# Side-chain swaps in a minibinder against a GST N-terminal domain-containing protein

The starting design is a 77-residue, three-helix minibinder that rests its second and third helices against a GST N-terminal domain-containing protein from Monodopsidaceae. All structures and binding effects described here are computed predictions, not laboratory measurements.

Target sequence: MSTQVDKRPNLYIYDHCPFCVRARIIFGLKRIPHQLIFLDNDDADTPTALVGKKMVPILEMIDAKGERVVMPESMDIVKRIDEDPRWGPPVLRRGSDREDIKAFFASIADLSRRCTRPRFALSSVLPEFHTPAARAAFVRNHPFKSPPFDYTENLQNKSLVADLSARLRELDAMLFSDECVTEGGFSYDDVDLFGKVRGLTIVAGLVLPPRLKAYVEAFGEKTEIPLYYQMGL

Starting binder: MKTFEELYEELEKELKSVSKDDPAEAIRLAIQLASVFYYLKYYSPDDFEDRRSAFKEYNENKDEYSEKKDKILELIK

A model of the two together, with the target as the first chain:
């Protein structure tokens, strides 16, 4: 009946979702015992029962006062957990709201989606996509805005992968170091960036420039969030 | 529950029997076959400590898993 066995936090997620990756970061970083509950991508009932609409990530836990908390919103979840004294002092520095990185991701949004979405929906074995219905729902809800519209055609287009690789050189130059994206150390800027770049590792043949590659791999190890290299096409 | 070897052999056989008219299913089976170690190890554990152990094992063997993936992808070439 209850998903609160042993009073560990429950995190309702899709494995591929950038926002869910953000929420997972703090749990991994602080080594917090928690349960991952992977939802089918077409499951509207579970999230609606929890927070009133179909969305992820969702945190469910017992707070320090013994009260049940159920809350959405990835960065709110990260902040709530990082600042909870039960798991030590905060470890994330204030972010600087990197507008240059936001603009970069906006400029590659279509290209990035054409490289990643077909790989997630058509060829991944992720729990949110294990049924045909879940895969079909994702494709239906995430149409491309211009030709080619077909997911399989975009999956097979090697020039998209080459183009994305070329654009990632710009992102590489925006990183302060291979350890943190913004001067001053590890911060909420890194939570945001890793959430956006982890999924790119599903794209076989994508060339991550040296700083970005080192950053992504070290960050995945530090947070215990698997990268997709062994699964990716 | 099936062993890794049993599941691998079943998926390999199924992959070889897939119609050439269904390339999306062939790709999905190939990735499933390539990901058997990752999927069984990471997504099966209910317990946090078991999941941490699976993550460590996955990273320690990632080159081997990548090699198996490459071999499987040759099957759909």
């Amino acid at each position: 009946m209850s998903t609160q066995v042993d009073k560990r936090p429950n995190l309702y997620i899709y494995d591929h979702c950038p926002f869910c990756v953000r929420a997972r970061i703090i749990f991994g970083l602080k080594r917090i015992p928690h349960q991952l509950i992977f939802l089918d991508n077409d499951d509207a009932d579970t999230p609606t029962a929890l927070v009133g609409k179909k969305m992820v990530p969702i945190l469910e836990m017992i707070d320090a006062k013994g009260e049940r908390v159920v809350m959405p919103e990835s960065m709110d979840i990260v902040k709530r957990i990082d600042e909870d004294p039960r798991w030590g002092p905060p470890v994330l520095r204030r972010g600087s709201d990197r507008e240059d990185i936001k603009a970069f991701f906006a400029s590659i949004a279509d290209l990035s989606r054409r490289c990643t979405r077909p790989r997630f929906a058509l060829s991944s074995v992720l729990p949110e996509f294990h049924t045909p219905a879940a895969r079909a729902a994702f494709v239906r809800n995430h149409p491309f805005k211009s030709p080619p519209f077909d997911y399989t055609e975009n999956l097979q287009n090697k020039s998209l992968v080459a183009d994305l690789s070329a654009r990632l050189r710009e992102l590489d130059a925006m990183l302060f170091s291979d350890e943190c994206v913004t001067e001053g150390g590890f911060s909420y800027d890194d939570v945001d960036l890793f959430g956006k770049v982890r999924g790119l590792t599903i794209v076989a043949g994508l060339v991550l420039p040296p700083r970005l590659k080192a950053y992504v791999e070290a960050f995945g190890e530090k947070t215990e969030i698997p990268l997709y290299y062994q699964m990716g096409l | 529950m099936k062993t890794f070897e049993e599941l691998y052999e079943e998926l390999e056989k199924e992959l070889k029997s897939v119609s050439k008219d269904d390339p999306a299913e062939a790709i999905r089976l190939a990735i499933q076959l390539a990901s058997v170690f990752y999927y069984l190890k990471y997504y099966s554990p209910d317990d946090f400590e078991d999941r941490r152990s699976a993550f460590k094992e996955y990273n320690e063997n990632k080159d081997e898993y990548s090699e198996k993936k490459d071999k499987i992808l040759e099957l759909i070439k």

Binder helix 2 lies across target loops carrying Val125, Pro226, Met231 and Leu233, while its Tyr42 and Tyr43 hydrogen-bond to target Arg24 and Asp15, respectively. Helix 3 runs from target His34 past Glu224 to Gln230. Each candidate makes one or two swaps in the incumbent, the best binder so far.

## Gln32Asp and Ser66Gly

Binder Gln32, in helix 2, rests on target Val125, and Ser66, in helix 3, grazes target Gln230. With Gln32Asp and Ser66Gly, predicted affinity decreases relative to the incumbent, which stays.

No reliable pose emerges. A carboxylate beside a nonpolar valine may be costly, and glycine may weaken the helix, but the effects cannot be separated.

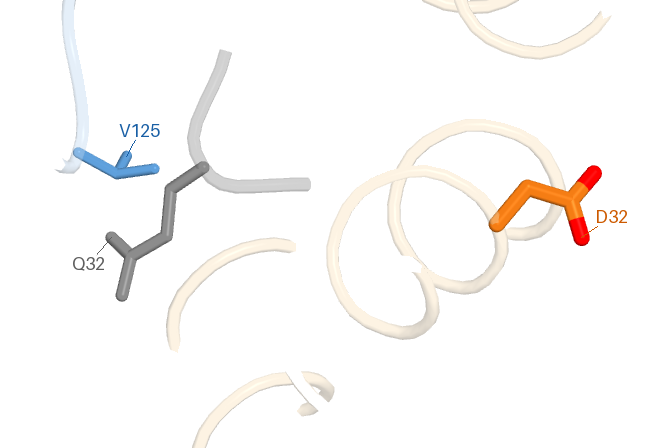
Gln32Asp laid onto the earlier pose near target Val125, with the old side chain gray, the new one orange and target residues blue. Only one of the repeated predictions is pictured each time, with dashes for its possible hydrogen bonds; the text counts only contacts that most of the models share.

## Glu12Leu and Lys69Arg

Binder Glu12, in helix 1, has no lasting target contact. Lys69, in helix 3, hydrogen-bonds to the target backbone at Tyr229 and Gly232 and leans on Gln230. The Glu12Leu and Lys69Arg candidate is predicted to be about as good a binder as the incumbent, and is not adopted.

Leu12 stays off the target, and Arg69 keeps only the Tyr229 bond, suggesting some tolerance at this end of the interface.

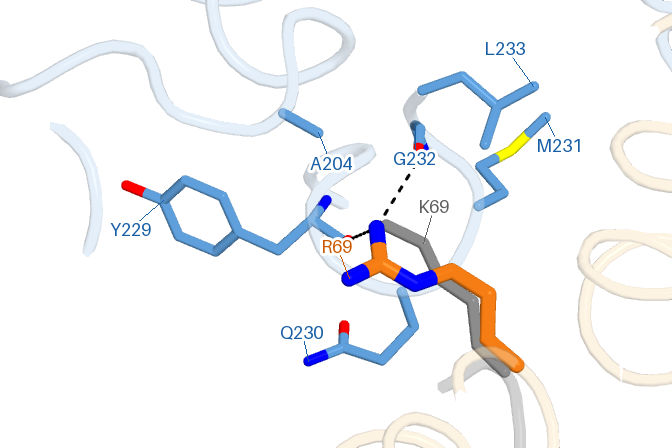
Lys69Arg beside target Tyr229, Gln230 and Gly232.

## Ile31Val

Binder Ile31, in helix 2, sits against target Leu233. Judged against the incumbent, the Ile31Val candidate's modelled hold is firmer, and the swap is carried forward.

Valine still meets Leu233, while binder Asn59 loses its hydrogen bond to target Glu221. These contacts do not explain the gain, though the smaller side chain may fit more comfortably.

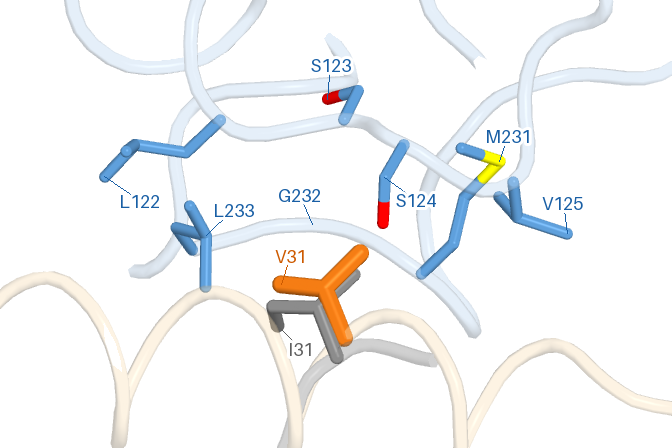
Ile31Val among target Leu122, Val125, Met231 and Leu233.

## Arg28His and Tyr42Arg

In helix 2, binder Arg28 touches target Ser124 and lies near the like charge of Arg135. Binder Tyr42 hydrogen-bonds to target Arg24 and covers Pro226. With Arg28His and Tyr42Arg, the binder is predicted to underperform the incumbent by a wide margin.

Its placement is uncertain. Facing target Arg24 with another positive charge is a plausible cause, although losing binder Arg28 may also matter.

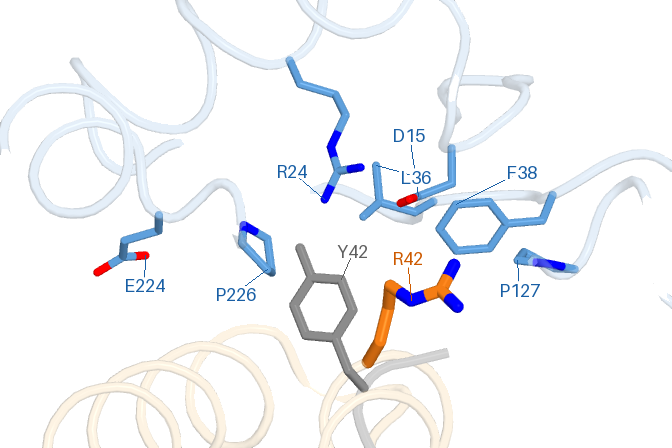
Tyr42Arg near target Arg24, Glu224 and Pro226.

## Arg28Glu

Arg28Glu reverses the binder's charge beside target Ser124 and Arg135. By prediction, this candidate should bind less tightly than the incumbent, so arginine stays.

Glu28 only brushes target Leu122 and Ser124, and binder Ile27 loses target Leu233. Removing an apparent repulsion is evidently not enough, perhaps because arginine's long chain supplies contact that glutamate cannot.

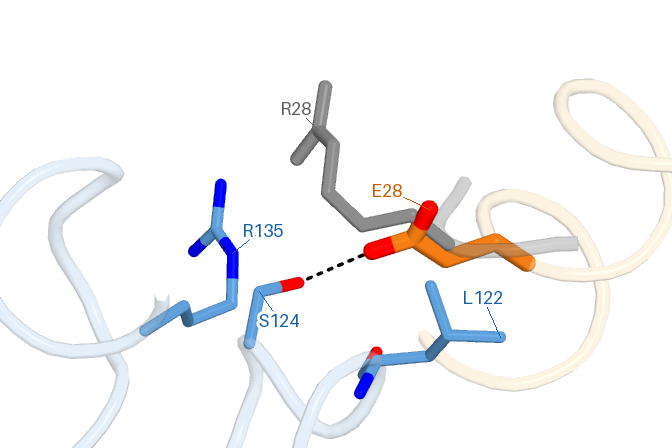
Arg28Glu with target Leu122, Ser124 and Arg135.

## Phe55Tyr

Binder Phe55, in helix 3, nestles against target Glu221, Glu224, Ile225 and Pro226. Grafting Phe55Tyr onto the incumbent loosens its computed grip, and the candidate is set aside.

Tyrosine hydrogen-bonds to the target's Gly220 backbone but gives up Glu221 and Ile225. Elsewhere, salt bridges to target Arg8 appear, while binder Arg51 loses its bond to target His34. Accommodating the hydroxyl may shift this binder at a cost the new bonds do not repay.

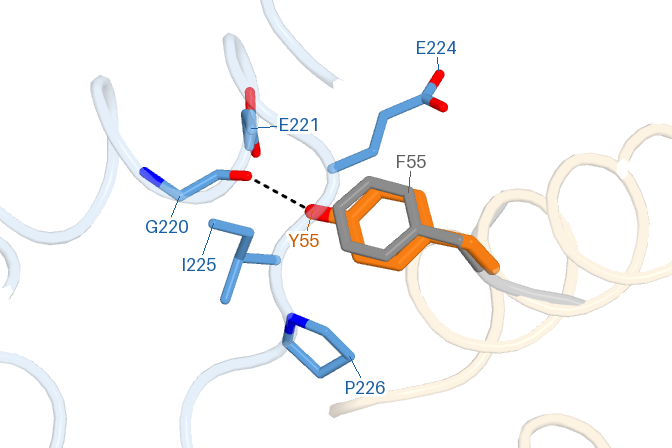
Phe55Tyr beside target Gly220, Glu221, Glu224, Ile225 and Pro226.

## Tyr58Lys

Binder Tyr58, in helix 3, lies against target Gln230. With Tyr58Lys, predicted affinity falls far below the incumbent's.

There is no dependable pose to inspect, but this lone swap shows that the position matters. A flexible, charged chain probably cannot replace the broad face of the ring.

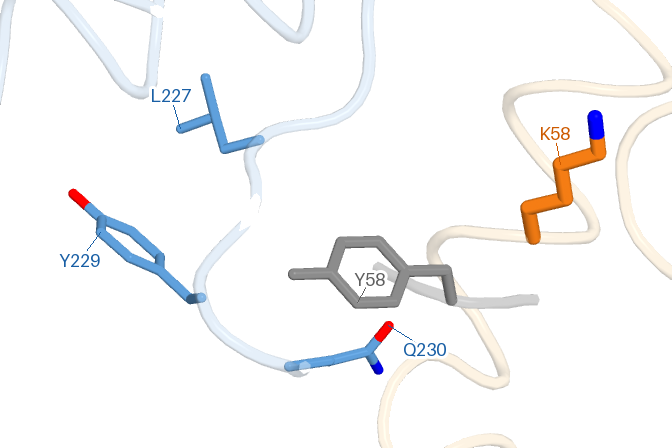
Tyr58Lys near target Leu227, Tyr229 and Gln230.

## Tyr39Asp and Tyr43Gly

In helix 2, binder Tyr39 contacts target Val125, while binder Tyr43 hydrogen-bonds to target Asp15 and fits against Phe38, Leu126 and Pro127. The Tyr39Asp and Tyr43Gly candidate is predicted to be a far worse binder than the incumbent.

The complex cannot be modelled with confidence. Removing both rings likely strips away much nonpolar contact, though each swap's share is unknown.

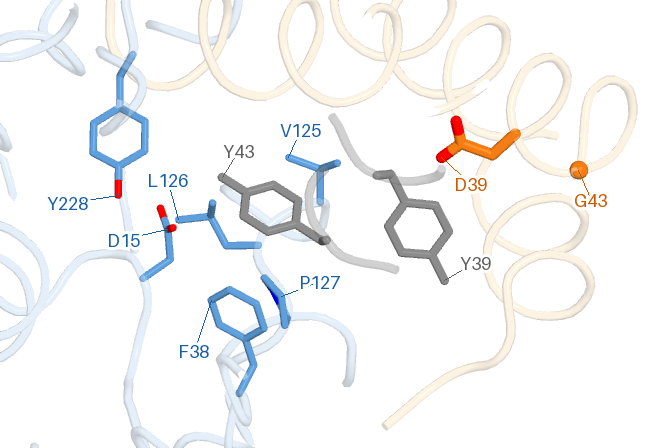
Tyr39Asp and Tyr43Gly laid onto the earlier pose, with target Asp15, Phe38, Val125 and Pro127.

## Val31Ile and Phe55Tyr

Val31Ile restores the binder's original residue against target Leu233, and Phe55Tyr adds a hydroxyl to the ring beside target Ile225 and Pro226. Judged against the incumbent, this candidate's predicted hold is far looser.

No trustworthy pose results. Phe55Tyr alone costs less, so the comparison again favors valine at binder position 31, possibly because space there is tight.

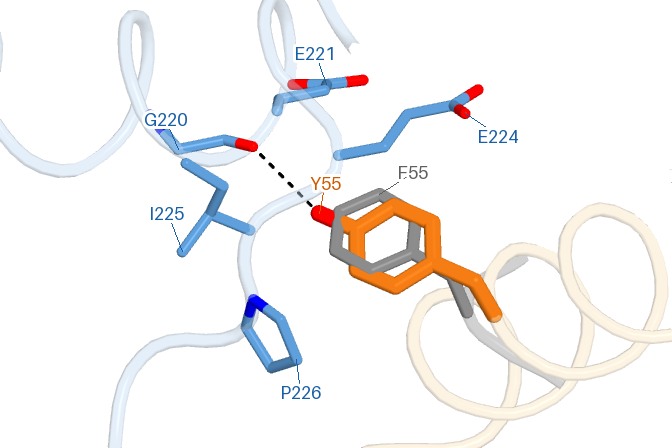
Phe55Tyr with target Gly220, Glu224 and Pro226.

## Ser35Leu and Phe55His

Binder Ser35, in helix 2, touches target Val125, and binder Phe55 covers target Glu221, Glu224, Ile225 and Pro226. With Ser35Leu and Phe55His, the binder is expected to underperform the incumbent severely.

Its contacts remain unresolved. Leucine may crowd the target loop, or the smaller, more polar histidine may cover phenylalanine's patch poorly.

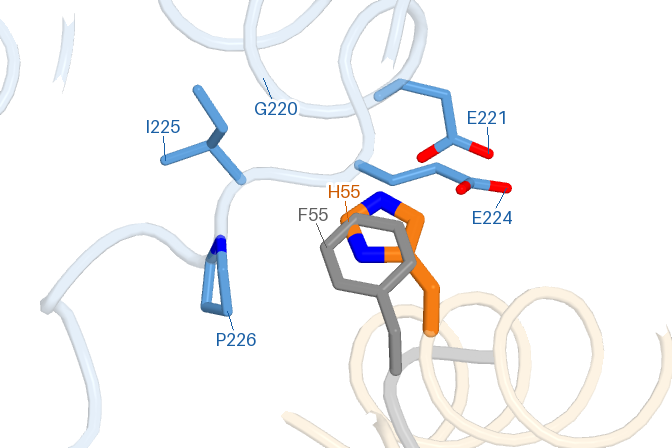
Phe55His near target Glu221, Glu224, Ile225 and Pro226.

## Arg51Ile and Tyr58Ile

In helix 3, binder Arg51 hydrogen-bonds to target His34 and lies along Leu36, while binder Tyr58 meets target Gln230. The Arg51Ile and Tyr58Ile candidate is expected to bind much less tightly than the incumbent.

It finds no convincing placement. Isoleucine is shorter than either residue and its side chain cannot hydrogen-bond, so either swap could be responsible.

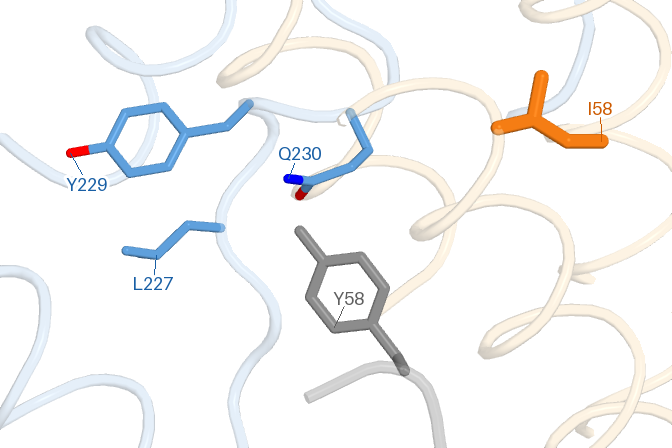
Tyr58Ile laid onto the earlier pose beside target Leu227, Tyr229 and Gln230.

## Ser35Ala and Phe55Tyr

Ser35Ala removes a binder hydroxyl next to target Val125, while Phe55Tyr adds one to the ring resting on target Ile225 and Pro226. Grafting both onto the incumbent improves its predicted grip, and both are kept.

Ala35 touches target Val125 and Met231, and Tyr55 meets target Glu221, Glu224 and Pro226. Binder Gln32 gains hydrogen bonds to the target backbone at Ser124 and Val125. Only Ser35Ala separates this candidate from Phe55Tyr alone, so alanine earns the credit, probably because a small nonpolar group suits valine and methionine neighbors.

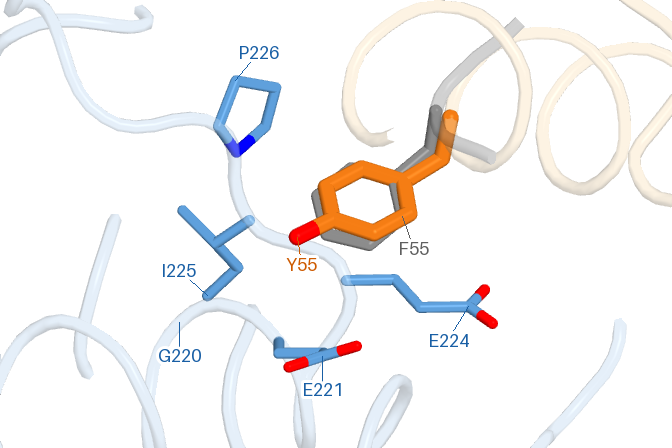
Phe55Tyr against target Glu221, Glu224 and Pro226.

## Leu7Thr and Asp47Glu

Binder Leu7, in helix 1, contacts target His130, and Asp47, in the loop before helix 3, skims target Arg8. With Leu7Thr and Asp47Glu, computed affinity decreases, and the incumbent stands.

Neither new residue keeps a consistent contact, and binder Phe48 comes away from target Arg31, Ile32 and Pro33. Lost packing may explain the decline, but neither swap is isolated.

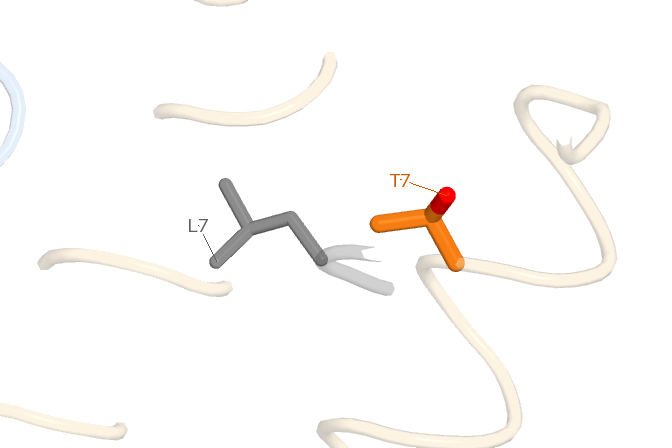
Leu7Thr, with the old binder laid onto the new pose and no target residue close enough to draw.

## Leu40Gly and Asp46Glu

Binder Leu40, in helix 2, has no persistent target contact, while loop residue Asp46 hydrogen-bonds through its backbone to target Arg8. The Leu40Gly and Asp46Glu candidate is predicted to be a far better binder than the incumbent, and replaces it.

Neither new residue steadily engages the target. Instead, binder Tyr39 gains a hydrogen bond to the target's Gln230 backbone and binder Glu49 a salt bridge to target Arg8, while binder Phe48 loses target Arg31. The benefit seems indirect, perhaps a resettling of the helices, and cannot be assigned to either swap.

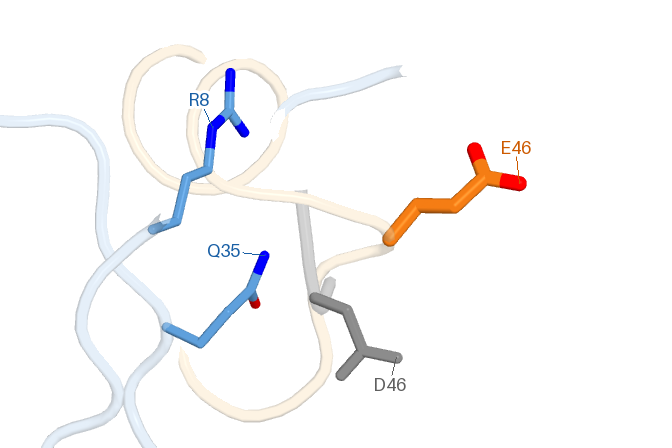
Asp46Glu near target Arg8 and Gln35.

## Arg28Glu in the current incumbent

Binder Arg28 now hydrogen-bonds to the target's Leu122 backbone and rests against Leu122 and Leu233. Judged against the incumbent, the Arg28Glu candidate's modelled hold is far looser.

No clear pose is available. Glutamate has less reach and cannot donate a side-chain hydrogen bond, which may be why the swap costs more now that arginine does more.

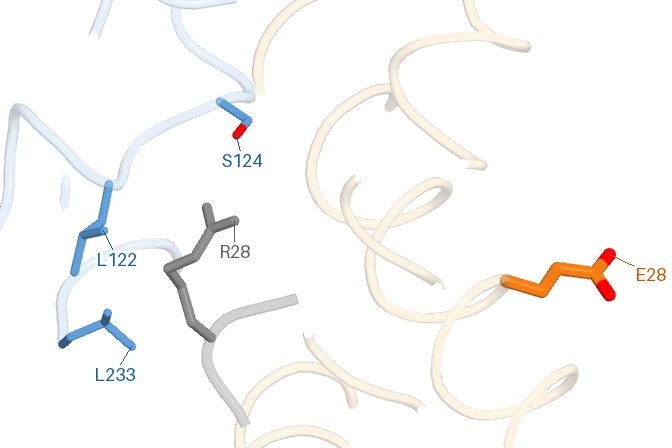
Arg28Glu laid onto the earlier pose, with target Leu122, Ser124 and Leu233.

## Gln32Thr and Tyr43Trp

Binder Gln32 touches target Ser123 and bonds to the backbone of Ser124 and Val125. Binder Tyr43 bonds to target Asp15 amid Phe38, Leu126 and Pro127. With Gln32Thr and Tyr43Trp, the binder is predicted to fall far short of the incumbent.

The arrangement is uncertain. Threonine may be too short to reach the loop, while tryptophan adds bulk and lacks tyrosine's hydroxyl; either could account for the loss.

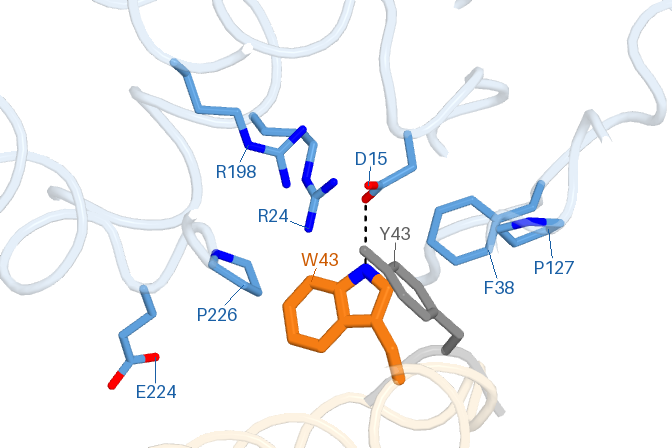
Tyr43Trp among target Asp15, Arg24, Phe38 and Pro127.

## The final design and what the target wants

The best design overall carries Ile31Val, Ser35Ala, Leu40Gly, Asp46Glu and Phe55Tyr. It is predicted to bind far better than the start, with a confidently modelled interface.

Final binder: MKTFEELYEELEKELKSVSKDDPAEAIRLAVQLAAVFYYGKYYSPEDFEDRRSAYKEYNENKDEYSEKKDKILELIK

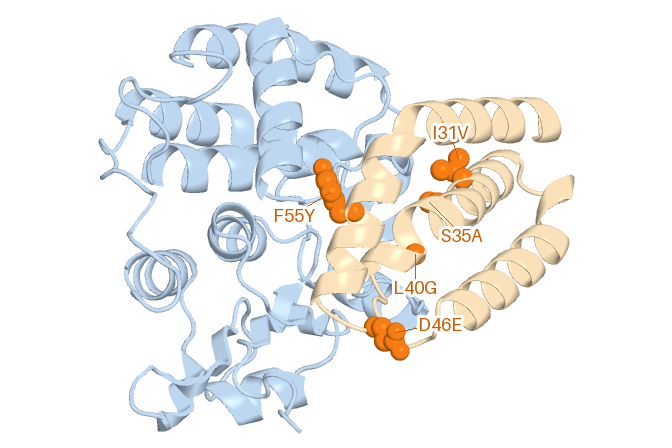
The final complex, with the target pale blue, the binder pale orange and side chains that differ from the start as orange spheres.

The predictions favor a binder with small nonpolar side chains at positions 31 and 35, facing target Val125, Met231 and Leu233. Nearby, they favor long hydrogen-bond donors, binder Arg28 and Gln32, which reach the target backbone from Leu122 to Val125.

Aromatic rings carry much of the remaining modelled interface. Binder Tyr39, Tyr42, Tyr55 and Tyr58 gather around target Pro226, and binder Tyr43 pairs with target Asp15. Of these, Tyr58 has the clearest individual support, while Tyr55 is favored only alongside Ala35. Binder Glu49, Arg51 and Arg52 add polar links to target Arg8, His34 and Glu224, respectively. Binder Gly40 and Glu46 are favored as a pair despite lacking steady contacts.

The predictions argue against glutamate at binder position 28 and lysine at 58. With less certainty, because the swaps come in pairs, they also discourage shortening Gln32, placing a bulky residue at 35, or replacing the tyrosines at 39, 42 and 43.